The starting design is a 64-residue minibinder that lays two helices across a largely hydrophobic, helical face of its target, a DUF423 domain-containing protein from Ochrophyta.

Starting design: SLEEFARRVEEVAEEGEEEEEEAERRYEEGEDPVEVVLDLVVKNVEIVEKKLGPVARKLASHLF

Target: MVWHVVAALSGASGVGLGAIGAHRLKNKTEKEKNDWNTATRYQLIHSLALAVLPAYQRSNARTAAGVLFTSGIILFSGSIYTYILTDNIKMSGAAPLGGMAFIAGWLSLALLKR

In silico complex, binder last:
């Protein structure tokens, strides 16, 4: 099952990025530190959601959740990390799409069957 | 509309099924898990941007 591998890599990197937030962002604003923590929290939550997907039957809904959660992590959390590291707020432009992907992914879970 | 959003999510699932099956084959055949996942991630982001990007940007302009 591929979703547990995605979850493992995303979850491990999320822990690492959380450590970066705690130790390497001393010269960033409070808003940037808060945004980084939000990005890390969302990455870890949705990594866990990906890890659970293999417990369900293969279905269109499961595939949708996997695609949407994975993409949400990149678009939401990834764009936030990028804007902070580059000091360029324009790099966060994909974050709303990432948030919508997360929402759609959670709604897709309502259709899963064991 | 909500019905359009739901239809676009169904399209995401349809395109994602092919990529999921390919990633599973590569993983089961012993390919490097990191390469398999990175390729899958890129493809999934492309699907979501294509199918949901226009609708999400429209909605985001009203919210932000």
């Amino acid at each position: 099952m591929v979703w547990h591998v995605v979850a493992a890599l995303s979850g491990a990197s999320g822990v690492g990025l959380g450590a970066i937030g705690a130790h390497r962002l001393k010269n960033k604003t409070e808003k940037e530190k808060n945004d980084w923590n939000t990005a890390t929290r969302y990455q870890l939550i949705h990594s866990l959601a990906l890890a659970v997907l293999p417990a369900y039957q293969r279905s269109n809904a499961r595939t949708a959740a996997g695609v949407l959660f994975t993409s949400g992590i990149i678009l939401f959390s990834g764009s936030i990390y990028t804007y902070i590291l580059t000091d360029n707020i324009k790099m966060s432009g994909a974050a709303p799409l990432g948030g919508m992907a997360f929402i759609a992914g959670w709604l897709s879970l309502a259709l899963l069957k064991r | 509309s909500l019905e359009e959003f739901a239809r676009r999510v169904e399209e995401v699932a349809e395109e994602g099924e092919e990529e999921e099956e390919e990633a599973e084959r590569r993983y089961e055949e012993g390919e490097d898990p990191v390469e398999v996942v990175l390729d899958l991630v890129v493809k999934n982001v492309e699907i979501v941007e294509k199918k949901l990007g226009p609708v999400a940007r429209k909605l985001a302009s009203h919210l932000f």

Binder F5 rests on target M100 and A104, while binder V37, V41, V45 and V48 cover a strip including target V6, I74 and L97. At a polar edge, binder E20 hydrogen-bonds to target W3 and T63 and forms salt bridges with target R58 and R62. All structures and binding outcomes here are computed, not measured.

What happens with F5D, E20R and E21D?

Prediction: The mutant is expected to bind far worse, and no reliable pose emerges. Plausibly, D5 puts charge on a hydrophobic patch and R20 repels the target's arginines. The starting design remains the running best.

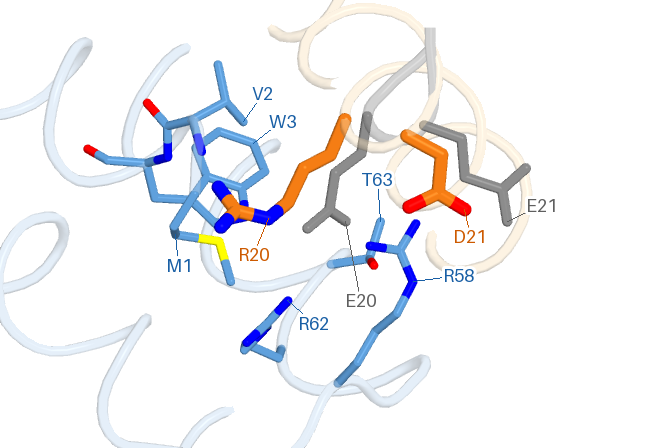
E20R and E21D overlaid on the earlier pose near target R58 and R62, with old side chains gray, new ones orange and target residues blue. The close-ups each come from a single predicted structure, whose polar contacts are dashed; the text follows the consensus of the predictions, so the two can differ.

How do E19I, V37A and N44D fare?

Prediction: The modelled interaction gets stronger, and all three substitutions carry forward. Binder A37 keeps target V5 and V6 but releases L9, D44 adds target T70 to V67 and S71, and position 19 makes no lasting contact before or after. These small shifts do not clearly explain the gain.

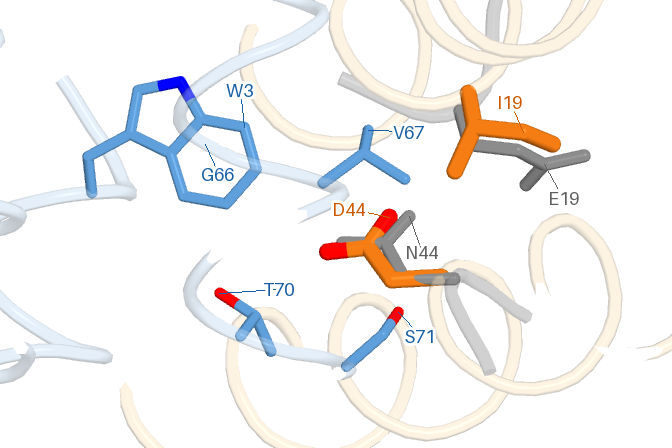
N44D and E19I, shown with target V67, T70 and S71.

What about Y27Q with L52N?

Prediction: This mutant is far inferior by the score. Binder Q27 stays on target V2 and hydrogen-bonds to the target M1 backbone, but binder E24 loses its hold on M1 and its backbone bond to V2. Binder N52 replaces a grazing leucine with an amide against target L97, possibly a poor match.

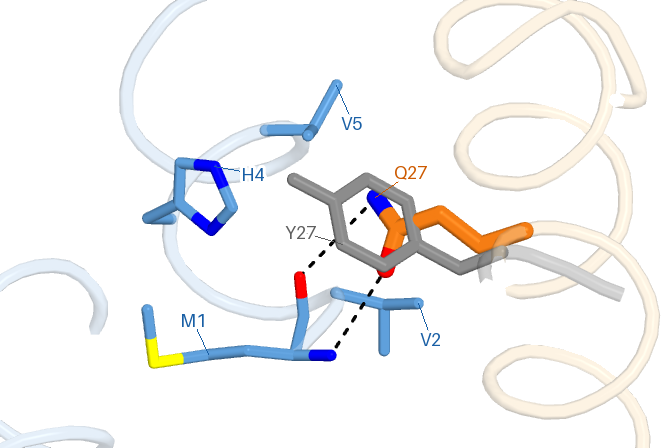
Y27Q beside target M1 and V2.

What do G16N, E17Y and L52M do?

Prediction: The modelled interaction gets much weaker. All three positions previously just brushed the target; now N16 meets target V67, Y17 hydrogen-bonds to target R58, and M52 meets target L68. Binder V12 loses that same L68, so added bulk may displace existing packing.

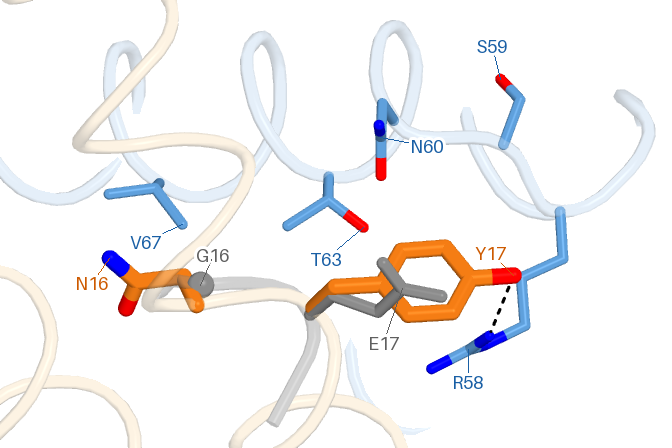
E17Y and G16N with target R58, N60 and V67.

How does the complex respond to F5W and E20H?

Prediction: The pair is computed to destabilize it greatly. Binder W5 retains the phenylalanine's partners, whereas H20 forfeits the hydrogen bonds to target W3 and T63 and the salt bridge to target R62. That lost network is the likelier cause, though neither substitution is tested alone.

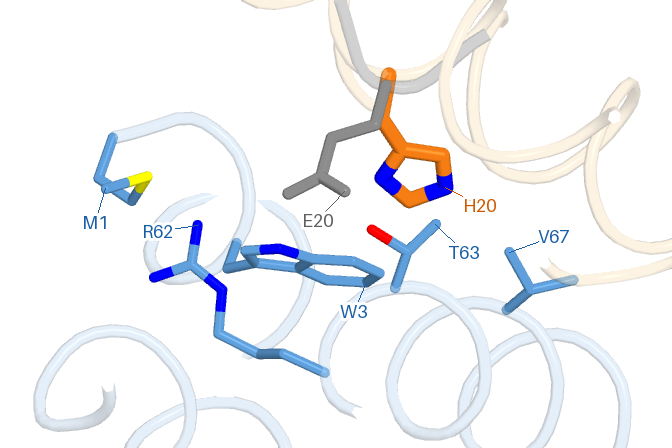
E20H among target W3, R62 and T63.

What follows from V41Y and L52Q?

Prediction: Much worse binding is expected. Binder Y41 keeps the valine's contacts, reaches target L9 and hydrogen-bonds to target V6 and S10, while Q52 settles against target L97. Binder F5 slips off target M100, hinting that the larger ring shifts the binder.

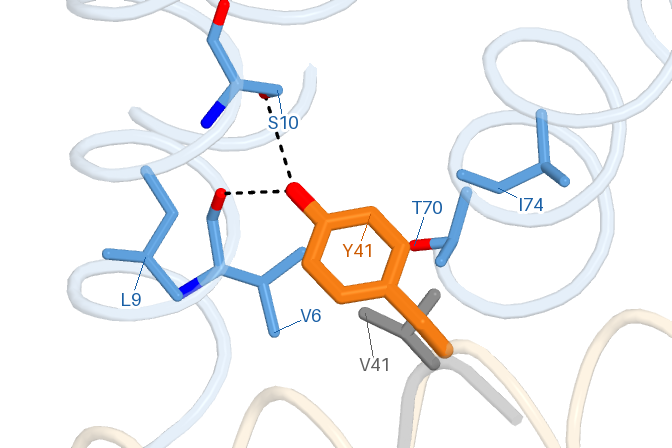
V41Y with target V6, L9, S10 and I74.

And E21Q, E24N and V41F?

Prediction: The mutant is far inferior by the score and cannot be placed with confidence. Q21 removes the charge that paired with target R58, N24 shortens a side chain that reached target M1 and V2, and F41 may crowd the valine's site.

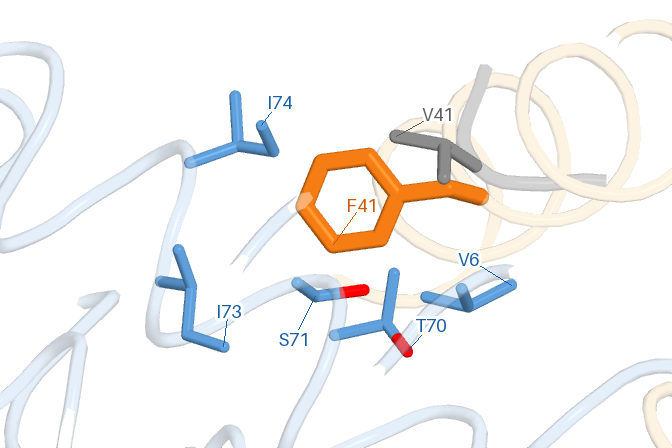
V41F overlaid on the earlier pose near target V6, T70 and I74.

What is the effect of I47L and R57Y?

Prediction: They stabilize the modelled complex, and this mutant becomes the running best. Binder R57 had no stable partner, but Y57 lies against target P96, and binder A60 now meets target P96 and M100. L47 only grazes target V67. Aromatic rings pack well on proline, which may explain the gain.

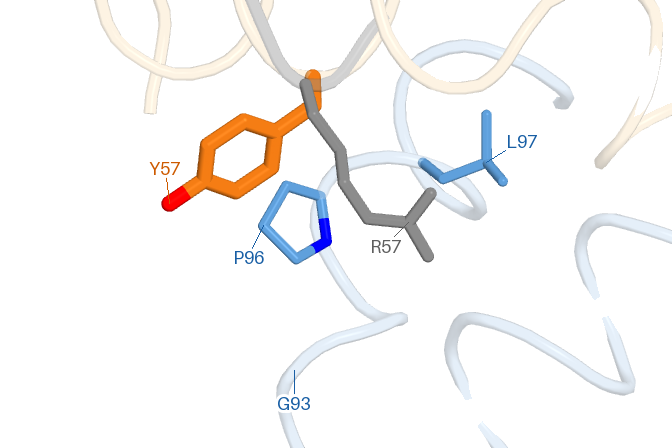
R57Y beside target G93, P96 and L97.

How do E17Q, E20P and E24Q compare?

Prediction: The modelled interaction gets far weaker, with no trustworthy pose. Three negative charges vanish near the target's arginines. Proline cannot reproduce the bonds of binder E20 and probably distorts the first helix.

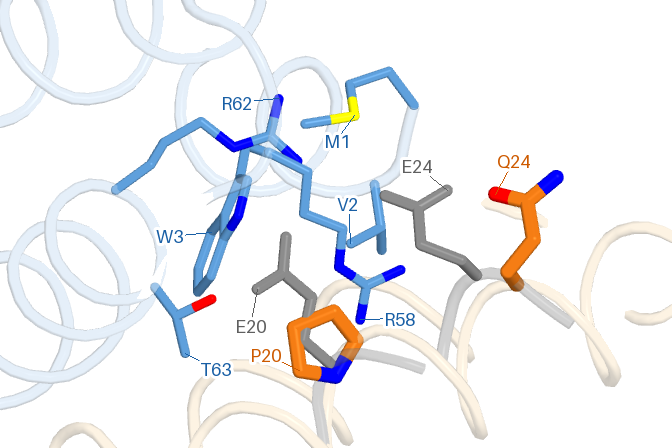
E20P and E24Q overlaid on the earlier pose near target V2, W3 and R62.

What comes of L47V with V48Y?

Prediction: The mutant is expected to bind much worse. Binder V48 touched target S71 and L97; Y48 also reaches target L68, L75 and A101, while V47 has no regular partner. Binder V12 and E49 lose target L68 and L97 respectively, suggesting that the ring wedges in at their expense.

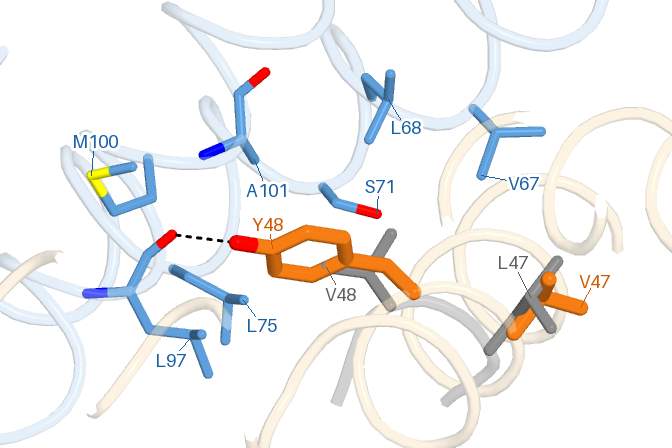
V48Y and L47V with target V67, S71, L97 and A101.

What if A37D, L52W and L63Y are combined?

Prediction: They severely destabilize the computed complex, leaving its pose uncertain. D37 would bring charge against nonpolar target V5 and V6. Extra bulk at binder 52, or at 63 beside target M100, could also contribute.

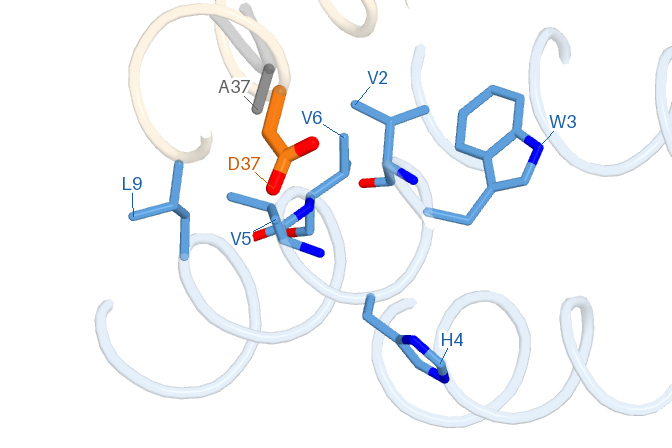
A37D overlaid on the earlier pose near target V5 and V6.

Where do D44Q and Y57F lead?

Prediction: The result is far inferior by the score. Q44 adds target W3, and F57 spreads from target P96 to G93 and L97. However, binder V12, A37 and V48 each lose a hydrophobic partner, perhaps outweighing those additions.

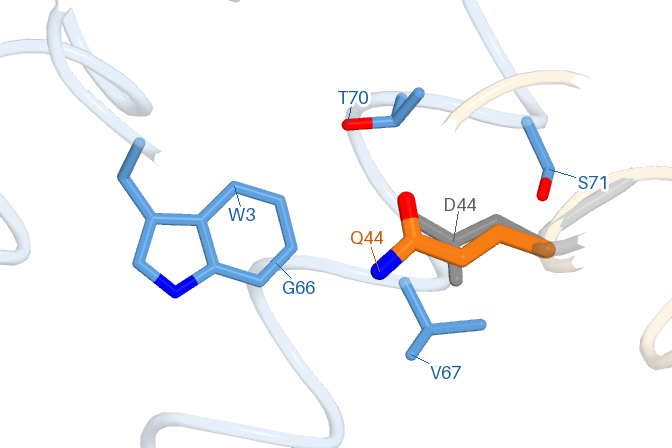
D44Q with target W3, V67 and S71.

What changes with A56V and F64G?

Prediction: Modelled binding is about the same, so the running best stands. V56 extends from target M100 to P96 and L97, while G64 gives up the phenylalanine's contact with target G99 and I103. The effects may cancel.

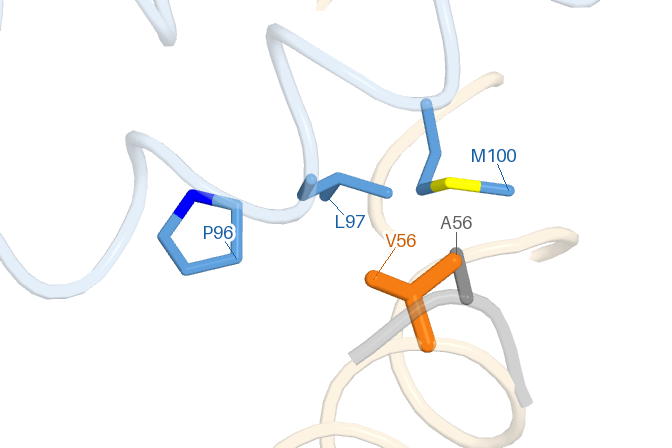
A56V beside target P96, L97 and M100.

How does A13P with Y57R perform?

Prediction: The modelled interaction gets weaker. P13 keeps target N60 and adds A64, but proline may strain the helix. R57 loses the tyrosine's contact with target P96, consistent with a useful role for that ring.

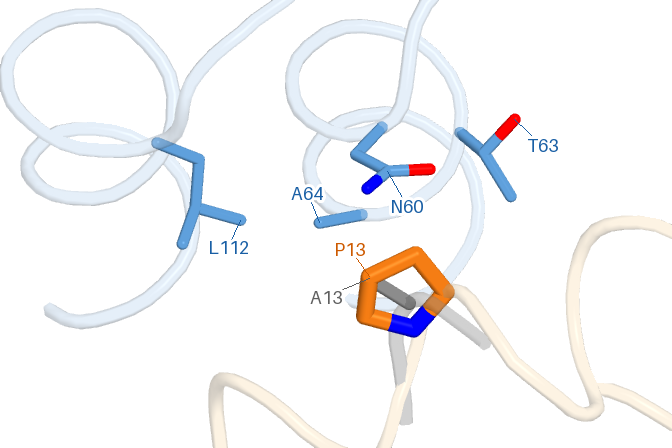
A13P near target N60 and A64.

What results from V45T and A56G?

Prediction: The mutant is superior by the score and becomes the running best. T45 keeps target I74 and L75 but releases S71, and G56 only skims target M100, where alanine rested. Contacts are lost rather than gained, so they leave the improvement unexplained.

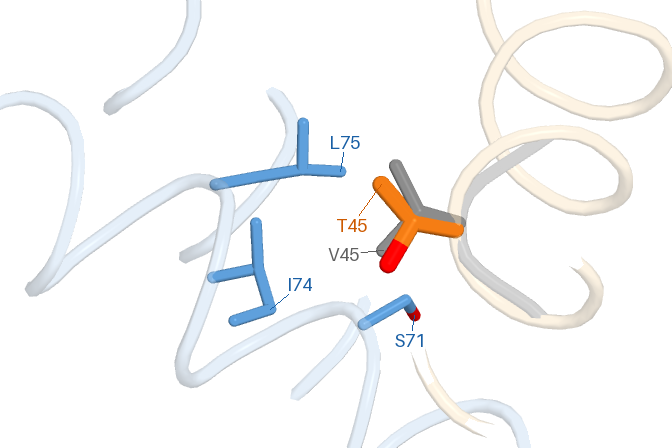
V45T with target S71, I74 and L75.

What about L40R with Y57F?

Prediction: Far worse binding is expected, and no dependable pose is found. Binder L40 lay against target V2 and W3, where a charged arginine probably fits poorly. F57 drops the hydroxyl from a ring by now resting on target A94 and L97; its share of the loss is unknown.

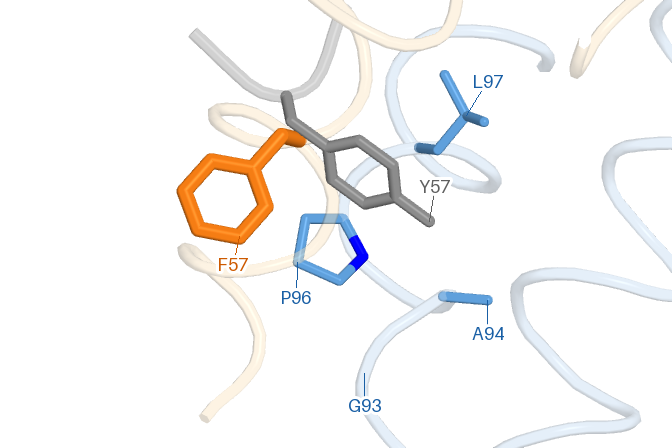
Y57F overlaid on the earlier pose near target A94 and L97.

How do V34I, A37V and Y57W fare?

Prediction: The mutant is inferior by the score. I34 stays on target L9, V37 regains it, and W57 adds target G93 and P96. Binder P33, L38 and V41 lose target V5, L9 and V6 respectively, so the larger side chains may prop the helix away.

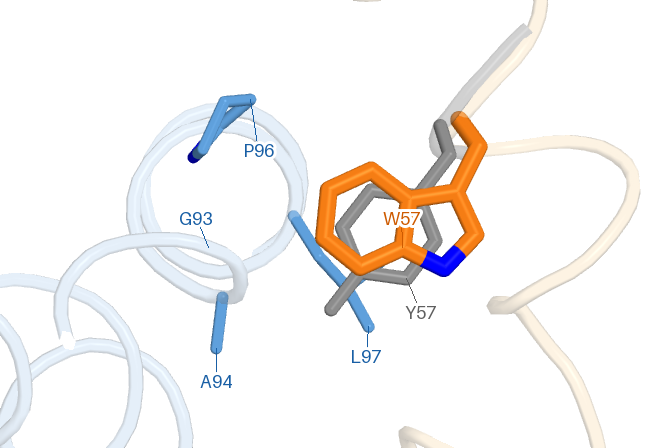
Y57W with target G93, A94, P96 and L97.

The best design overall carries E19I, V37A, N44D, V45T, I47L, A56G and R57Y. It is predicted to bind far better than the start, with a confidently modelled interface.

Final design: SLEEFARRVEEVAEEGEEIEEEAERRYEEGEDPVEVALDLVVKDTELVEKKLGPVGYKLASHLF

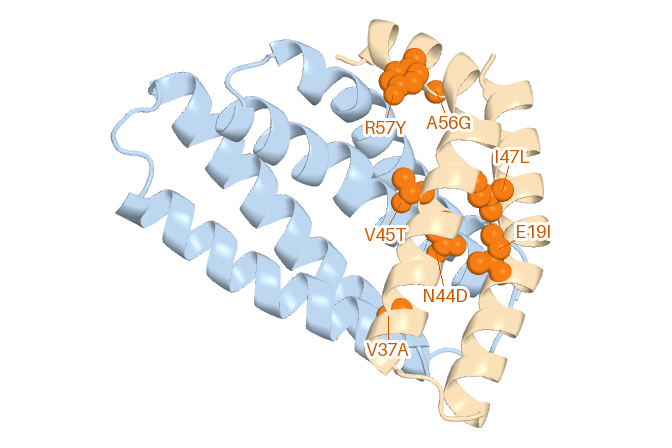
The final complex, with the target pale blue, the binder pale orange and substituted side chains as orange spheres.

What does this target want from a binder?

The predictions favor a broad, mostly hydrophobic surface with an acidic edge. At that edge, binder E20 engages target W3, T63 and R62, E21 pairs with target R58, and E24 holds the target's N-terminus. Along the second helix, they favor leucine at 40 against target V2 and W3, and compact side chains at A37, V41, D44, T45 and V48. Binder F5, Y57, L59, A60 and L63 supply aromatic and aliphatic cover for the target patch from A94 to A104.

They disfavor replacing binder E20, adding charge at 5, 37 or 40, placing aromatic rings at 41 or 48, and putting proline in the first helix. Because substitutions always come in groups, these preferences are inferences. Larger side chains often gain local contacts while packing is lost elsewhere, so the fit of the whole interface appears to matter most.